The target is CspA, a small cold shock protein from Staphylococcus aureus. Its site is an exposed sheet of aromatic residues, bordered by loops that carry charged side chains. The binder is an antibody Fv, with each chain numbered sequentially as shown. All structures and binding outcomes here come from a structure prediction model, and none has been measured in an assay.

Target sequence: MKQGTVKWFNAEKGFGFIEVEGENDVFVHFSAINQDGYKSLEEGQAVEFEVVEGDRGPQAANVVKL

Starting design: VH: QVQLQESGPGLVKPSETLSLTCTVSGGSISGGISSLGWIRQPPGKGLEWIGSILNLEFTKYNPSLKSRVTISVDTSKNQFSLKMNSMTAADTAVYYCARRDIRYVPSRKILLPIPGDYWGQGTLVTVSS VL: QSALTQPPSVSGAPGQRVAISCTGSSANGIGGSSVHWYQQLPRTAPKLLIYGNSNRASGVPDRFSGSQSGTSASLVITGLQPEDEADYFCQSTDLSLLAEVFGTGTKVTVL

Folding the sequences together gives this model.
């Protein structure tokens, strides 16, 4: 599990990026957000997540708001 | 300069499956984050979104069409495709492929989706016996 | 699927101002959705005109402007020109389904 801060998230496109100190930003699709109902993130939101291998490289999985 | 071109049959019989391919030239479909999609327009009528694939991985479809639509990508050919099952006369339309590039805007210190917006010329598909 | 509602047609003489409304019948998404506008000239593919409510796409003249308030958006054409005669579609996103939704379309006629 890693911790990071949401850099930005666009609800209309359903994706964004998570910033991790000292590491590359991590792509996050809304389907990876562990949340009932509306799945969205806000800039500056602290999150915990796993990194998994997607079709285009690493991406976030099991994203939980902290 | 990015250009898109639809290809496939212009005539489809009722109950058959439509297969269309969009060939992209002037830029790789895997060069950045983009949404690759299909939109149709019945003659003399409005535009209807069929579906899209985001970042070559995440598909979404118009809920009214979802049960019979598949969008796929072939990166080795720089193409993406539409498959639509169980065609009827109501599916007669001009079919467009489209590409919307999503770019980071460095001056704002955040990644913002700003569309590069490219469409094919459209291909008429008629459903008739 | 629900469409965004637009008037079927509007008309104006050269030099006049026309406005096209775009209203969601169920477009009250959480946080609201951006509205985009497309121009479709006869027998051509749609062309992006306005994105993100009010930003003009590259090469679009200043006489085109967009705005959004609540669940309604507007495209305004000032100084109407004969080449502006076209169909115009708004487009937005149903945030609960992440489904793209087009407006019903408005034919602009230049008299």
């Amino acid at each position: 599990m890693k911790q990071g801060t949401v850099k930005w998230f666009n609800a209309e496109k359903g994706f964004g990026f998570i910033e991790v100190e000292g590491e590359n930003d991590v792509f996050v699709h809304f389907s990876a957000i562990n949340q009932d109902g509306y799945k969205s993130l806000e800039e500056g939101q602290a999150v915990e997540f796993e990194v998994v291998e997607g079709d285009r490289g690493p991406q976030a999985a099991n994203v939980v708001k902290l | 300069q990015v250009q898109l071109q639809e290809s496939g049959p212009g005539l489809v019989k009722p109950s058959e499956t439509l297969s269309l391919t969009c060939t992209v030239s002037g830029g790789s479909i895997s060069g950045g984050i983009s949404s690759l999609g299909w939109i149709r327009q019945p003659p003399g009528k409005g535009l209807e979104w069929i579906g899209s694939i985001l970042n070559l991985e995440f598909t979404k479809y118009n809920p009214s069409l979802k049960s019979r639509v598949t969008i796929s990508v072939d990166t080795s050919k720089n193409q993406f495709s539409l498959k639509m099952n169980s065609m009827t006369a109501a599916d007669t339309a001009v079919y467009y492929c489209a590409r919307r590039d999503i770019r980071y805007v460095p001056s704002r210190k955040i990644l913002l989706p700003i569309p590069g917006d490219y469409w094919g010329q459209g291909t008429l598909v008629t459903v008739s016996s | 699927q629900s469409a965004l509602t637009q008037p079927p047609s509007v008309s104006g003489a050269p030099g006049q101002r026309v406005a096209i409304s775009c209203t969601g019948s169920s477009a009250n998404g959480i946080g609201g959705s951006s509205v985009h506008w497309y121009q479709q000239l006869p027998r051509t593919a749609p062309k992006l005109l306005i994105y993100g409510n009010s930003n003009r796409a590259s090469g679009v003249p200043d006489r085109f402007s967009g705005s959004q308030s609540g669940t309604s958006a507007s495209l305004v054409i000032t100084g109407l020109q004969p080449e502006d005669e076209a169909d115009y579609f708004c487009q937005s996103t149903d945030l609960s389904l992440l489904a793209e939704v087009f407006g019903t379309g408005t034919k602009v006629t230049v008299l």

At the start, heavy-chain I33, L54, F58 and I102 cover the target's F15, F17, F27 and H29, while heavy-chain L111 lies against W8. Heavy-chain CDR-H1 and CDR-H2 surround the target's R56, and the light chain reaches A11, E12 and F30. Each round makes substitutions in the running best and is compared with it.

Round 1 tests light-chain S34L, and the result is less likely to bind, by the model. The serine hydrogen-bonds to the target's E12 through both backbone and side chain. Leucine has no hydroxyl to offer the acid, which may matter here, but the model cannot place the variant with confidence, so its contacts are unknown. The starting design stays.

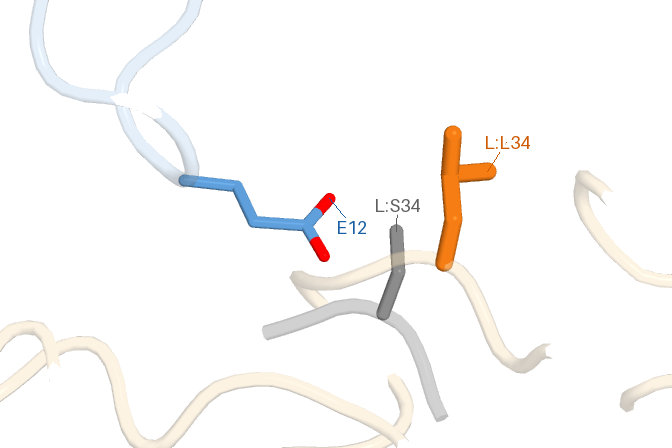
Light-chain S34L beside the target's E12, with the old side chain in gray, the new one in orange and target residues in blue. In every panel, a dashed line is a polar contact in that particular model; the discussion ignores those that don't recur across predictions.

Heavy-chain L56N, in round 2, gives a predicted loss. The leucine in CDR-H2 rests against the target's R56, whose long side chain offers a surface for nonpolar contact. Asparagine is more polar and probably covers it less well, although no reliable complex emerges to confirm this. Leucine is kept.

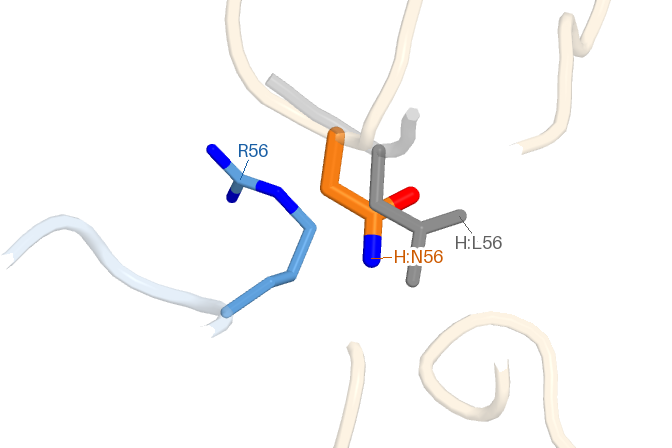
Heavy-chain L56N next to the target's R56.

Round 3 combines heavy-chain Y104R + light-chain S96Q and lowers the predicted likelihood of binding. Neither original residue touches the target consistently, and the variant's placement is uncertain. The contacts therefore do not explain the loss, and both substitutions are dropped.

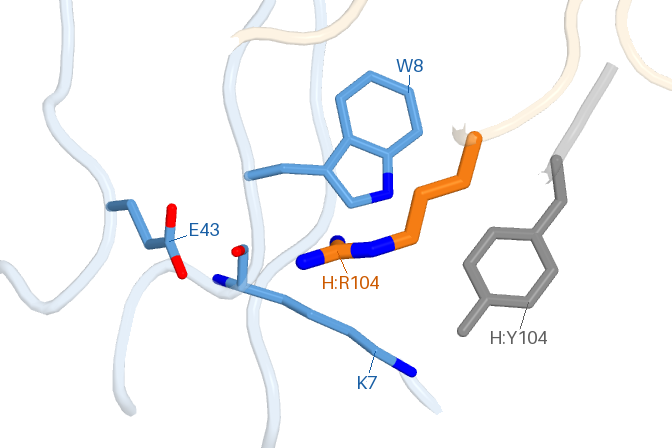
Heavy-chain Y104R with the target's K7, W8 and E43.

In round 4, heavy-chain E57K + I110M + L111W + light-chain S34Y produces a large predicted loss. Heavy-chain E57 hydrogen-bonds to the target's Q59 and the backbone of D55, heavy-chain L111 meets W8, and light-chain S34 bonds to E12; only heavy-chain I110 lacks a regular partner. Lysine might seem a better neighbor for the acidic D55, but several parts of the interface change at once and the model finds no convincing arrangement. No single substitution can be blamed, and none is kept.

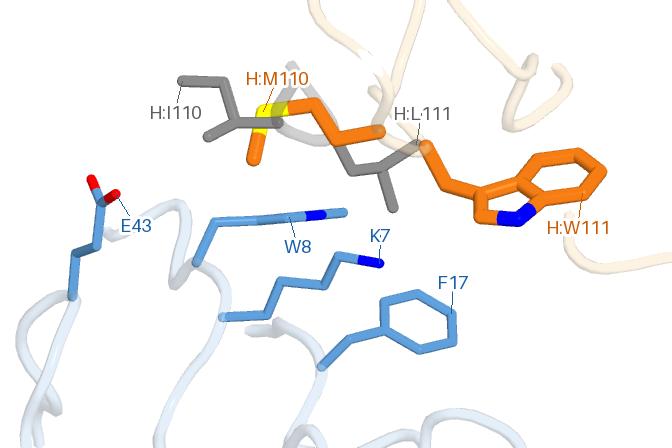
Heavy-chain L111W + I110M with the target's K7, W8, F17 and E43.

With heavy-chain R100Q in round 5, the design is more likely to bind, by the model. The arginine in CDR-H3 has no lasting contact with the target, whereas glutamine hydrogen-bonds to its K13. A neutral amide can accept a bond from lysine, and removing a positive charge from that neighborhood plausibly helps too. This becomes the running best.

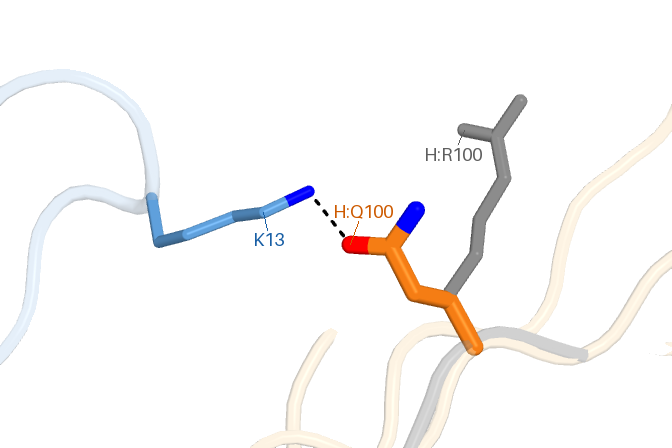
Heavy-chain R100Q beside the target's K13.

Round 6 makes heavy-chain N55L, which is much less likely to bind, by the model. Asparagine lies against the target's F27 and R56 and hydrogen-bonds to the arginine. Leucine keeps only F27, and heavy-chain I33 loses its own contact with that ring. The position seems to need a compact polar group that can serve both neighbors, so asparagine stays.

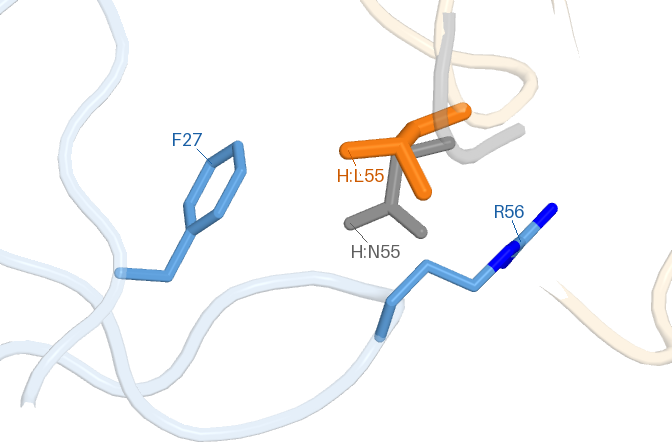
Heavy-chain N55L with the target's F27 and R56.

Light-chain S34K follows in round 7 and brings a predicted loss. Lysine keeps the backbone hydrogen bond to the target's E12 and leans against it, but gives up serine's side-chain bond without forming a salt bridge. Elsewhere, light-chain H36 bonds to E12 and light-chain E100 pairs with the target's K13, while heavy-chain L111 loses touch with K13. These mixed changes give no clear cause, though they show that an opposite charge nearby is no guarantee of a gain. The substitution is discarded.

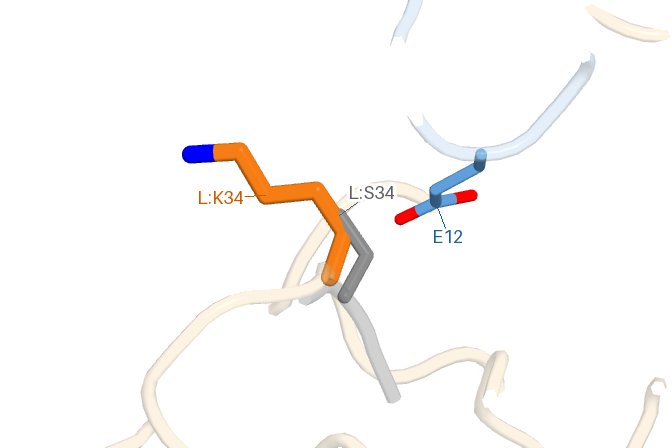
Light-chain S34K next to the target's E12.

Round 8 introduces heavy-chain S35E + P106E, for a predicted gain. Neither original residue engages the target steadily. Now heavy-chain E35 forms a salt bridge with the target's K13, and heavy-chain E106 forms one with K7. Acids suit these lysines at the rim of the aromatic patch, but the round cannot apportion credit between them. Both enter the running best.

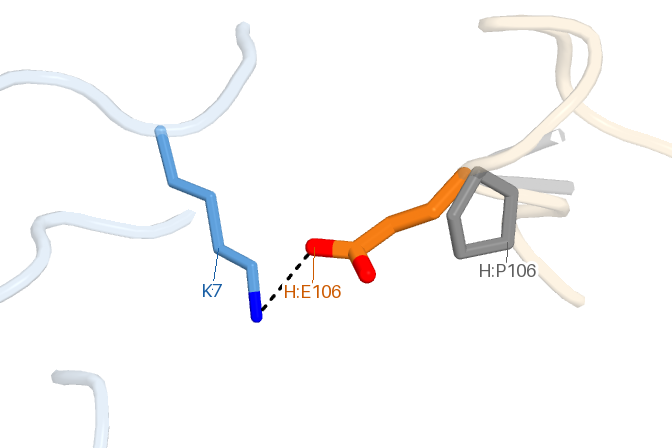
Heavy-chain P106E beside the target's K7.

Light-chain S33Q, in round 9, leaves predicted binding about the same. Serine and glutamine both rest against the target's E12, and the longer side chain finds no new hydrogen bond. The running best keeps its serine.

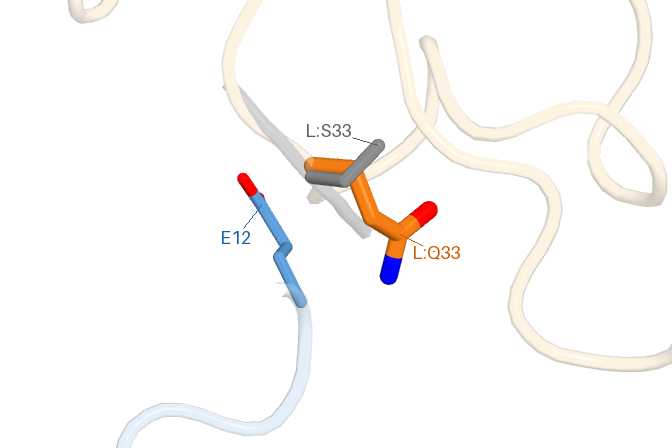
Light-chain S33Q with the target's E12.

Round 10 tests heavy-chain I102L, and the model finds it more likely to bind. Both isomers contact the target's K13 and F15, but with leucine in place, heavy-chain L111 also reaches F15. Moving the branch one carbon farther from the backbone may let CDR-H3 fit more closely around the ring. The leucine is carried forward.

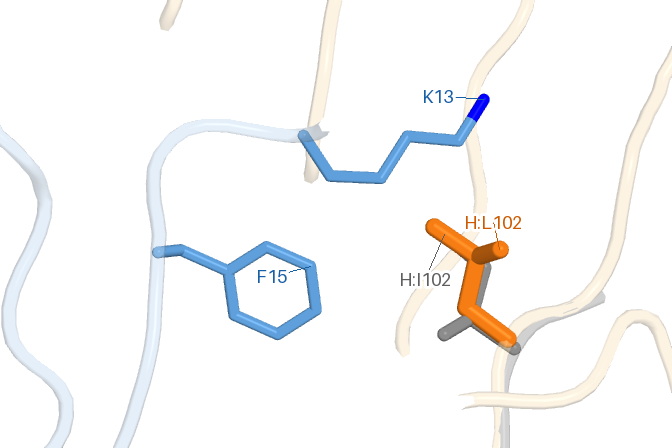
Heavy-chain I102L against the target's K13 and F15.

In round 11, heavy-chain T59P + P115D + light-chain S34I + L98N yields a predicted gain. The heavy-chain positions have no consistent target contact before or after, and light-chain N98 sits against the target's F30 as the leucine did. Light-chain I34 trades serine's hydrogen bonds for close contact with the target's E12. Light-chain H36 now touches and hydrogen-bonds to that glutamate, while light-chain S33 and L95 lose contact with it. Serine's bonds are thus dispensable in this setting, but the earlier loss with leucine warns against crediting hydrophobicity at light-chain position 34. No substitution is isolated, and the whole set joins the running best.

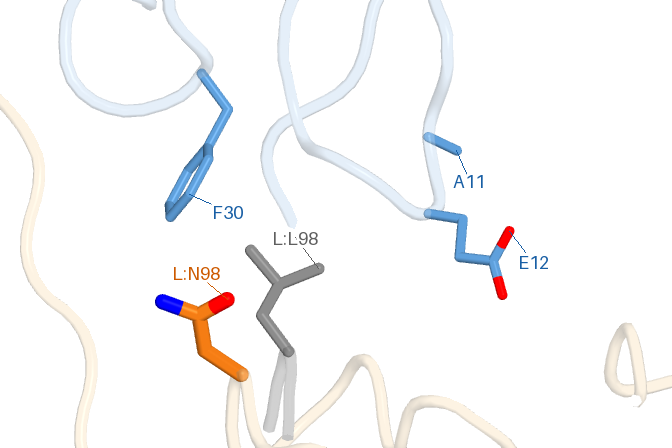
Light-chain L98N with the target's A11, E12 and F30.

Heavy-chain N55F + E57H + Q100D + L111Q, in round 12, is far less likely to bind, by the model. In CDR-H2, phenylalanine touches the target's F27 and R56 but lacks asparagine's hydrogen bond, and histidine removes the like-charge clash with D55 but loses the bond to Q59. In CDR-H3, aspartate fails to keep glutamine's bond to K13 despite its favorable charge, perhaps because it is shorter. Heavy-chain Q111 abandons the leucine's contacts with W8, N10, K13 and F15. Heavy-chain I33 also leaves F27, and light-chain H36 sits less closely against E12. Any of these changes could contribute, and the set is rejected.

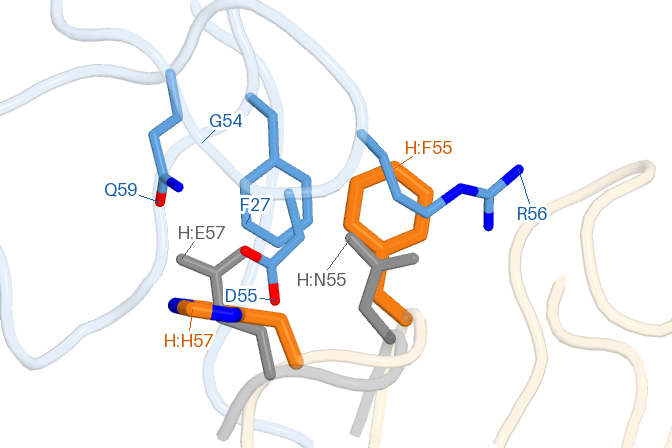
Heavy-chain E57H + N55F with the target's F27, G54, D55, R56 and Q59.

Round 13 makes heavy-chain Y104K alone, and the predicted loss is large. In the running best, the tyrosine now lies against the target's W8; lysine meets F17 instead. Heavy-chain V105 and L112 take up contacts with W8, and L112 also reaches N10, but heavy-chain L111 leaves both and heavy-chain K109 loses its salt bridge to the target's E43. This suggests that the aromatic ring helps hold CDR-H3 in position, which would also fit the loss in the round that included arginine here. Tyrosine stays.

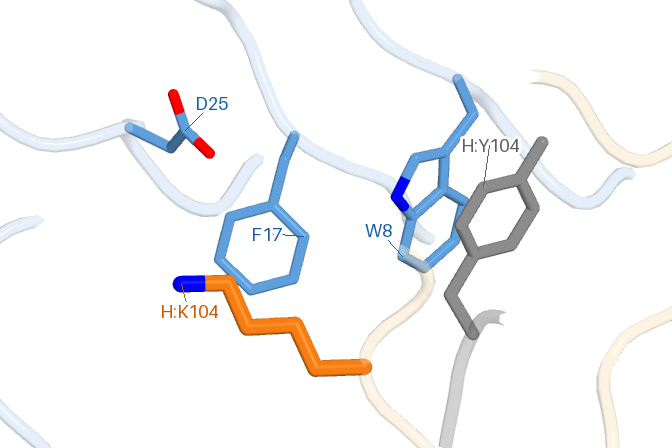
Heavy-chain Y104K with the target's W8, F17 and D25.

Light-chain T93N, in round 14, makes no appreciable difference to predicted binding. Threonine only grazes the target's E12, while asparagine lies against it and adds a hydrogen bond. That bond may merely replace one the glutamate could make with water. The substitution is not adopted.

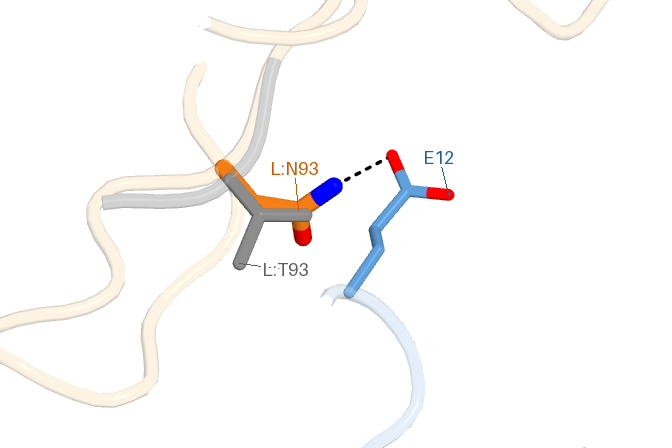
Light-chain T93N beside the target's E12.

Round 15 tries light-chain A57P, which is about as likely to bind as the running best, by the model. This CDR-L2 position makes no regular contact with the target as either residue, consistent with the neutral result. Alanine remains.

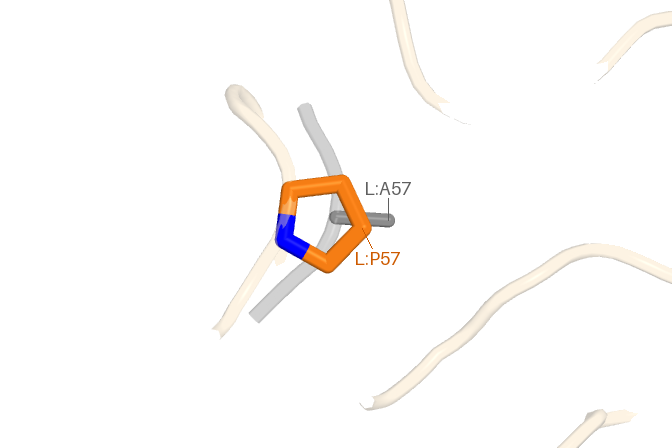
Light-chain A57P, with no target residue close enough to be drawn.

In round 16, heavy-chain L56D + light-chain L95Y causes a large predicted loss. Aspartate replaces leucine's nonpolar contact with a salt bridge to the target's R56. The backbone hydrogen bond to R56 shifts from heavy-chain S30 to I29, with S30 now only touching the arginine, and heavy-chain N55 loses the target's F27. In the light chain, tyrosine meets the target's E12 where leucine met Y38. The two effects cannot be separated, but the result agrees with round 2 in suggesting that heavy-chain position 56 prefers a nonpolar side chain. Neither substitution is kept.

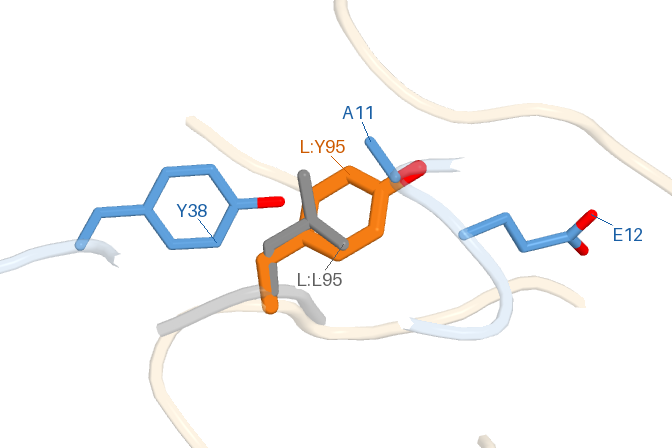
Light-chain L95Y with the target's A11, E12 and Y38.

The best design overall is the one from round 11, carrying heavy-chain S35E + T59P + R100Q + I102L + P106E + P115D + light-chain S34I + L98N. By the model, it is far more likely to bind than the start, and its interface is predicted with confidence. The salt bridge from heavy-chain E106 to the target's K7 is not among its final contacts.

Final design: VH: QVQLQESGPGLVKPSETLSLTCTVSGGSISGGISELGWIRQPPGKGLEWIGSILNLEFPKYNPSLKSRVTISVDTSKNQFSLKMNSMTAADTAVYYCARQDLRYVESRKILLPIDGDYWGQGTLVTVSS VL: QSALTQPPSVSGAPGQRVAISCTGSSANGIGGSIVHWYQQLPRTAPKLLIYGNSNRASGVPDRFSGSQSGTSASLVITGLQPEDEADYFCQSTDLSLNAEVFGTGTKVTVL

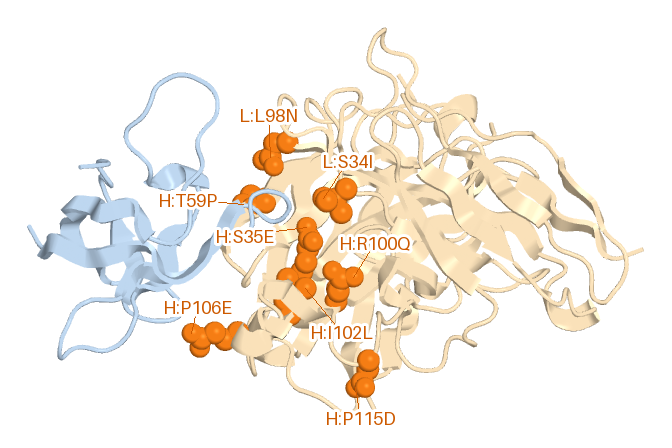
The whole final complex, with the target in pale blue, the binder in pale orange and the side chains that differ from the start as orange spheres.

For this target, the predictions favor a nonpolar center with well-placed polar partners around it. Heavy-chain I33, L54, F58 and L102 cover the target's F15, F17, F27 and H29, while aromatic Y104 and aliphatic L111 of the heavy chain meet W8. The target's R56 is best served by backbone bonds from CDR-H1, an amide at heavy-chain position 55 and a leucine at 56. Its K13 suits a neutral acceptor at heavy-chain position 100 and an acid at 35, though that acid was tested only in a pair. At the edges, heavy-chain E57 bonds to the target's Q59, heavy-chain K109 pairs with E43, and light-chain I34 and H36 meet E12, where a further hydrogen bond brings no predicted gain.

The predictions disfavor a basic residue at heavy-chain position 104, a hydrophobic one at 55 and a polar one at 56. They also caution against choosing a side chain by charge alone, since a new salt bridge can accompany a predicted loss when the contacts around it are disturbed.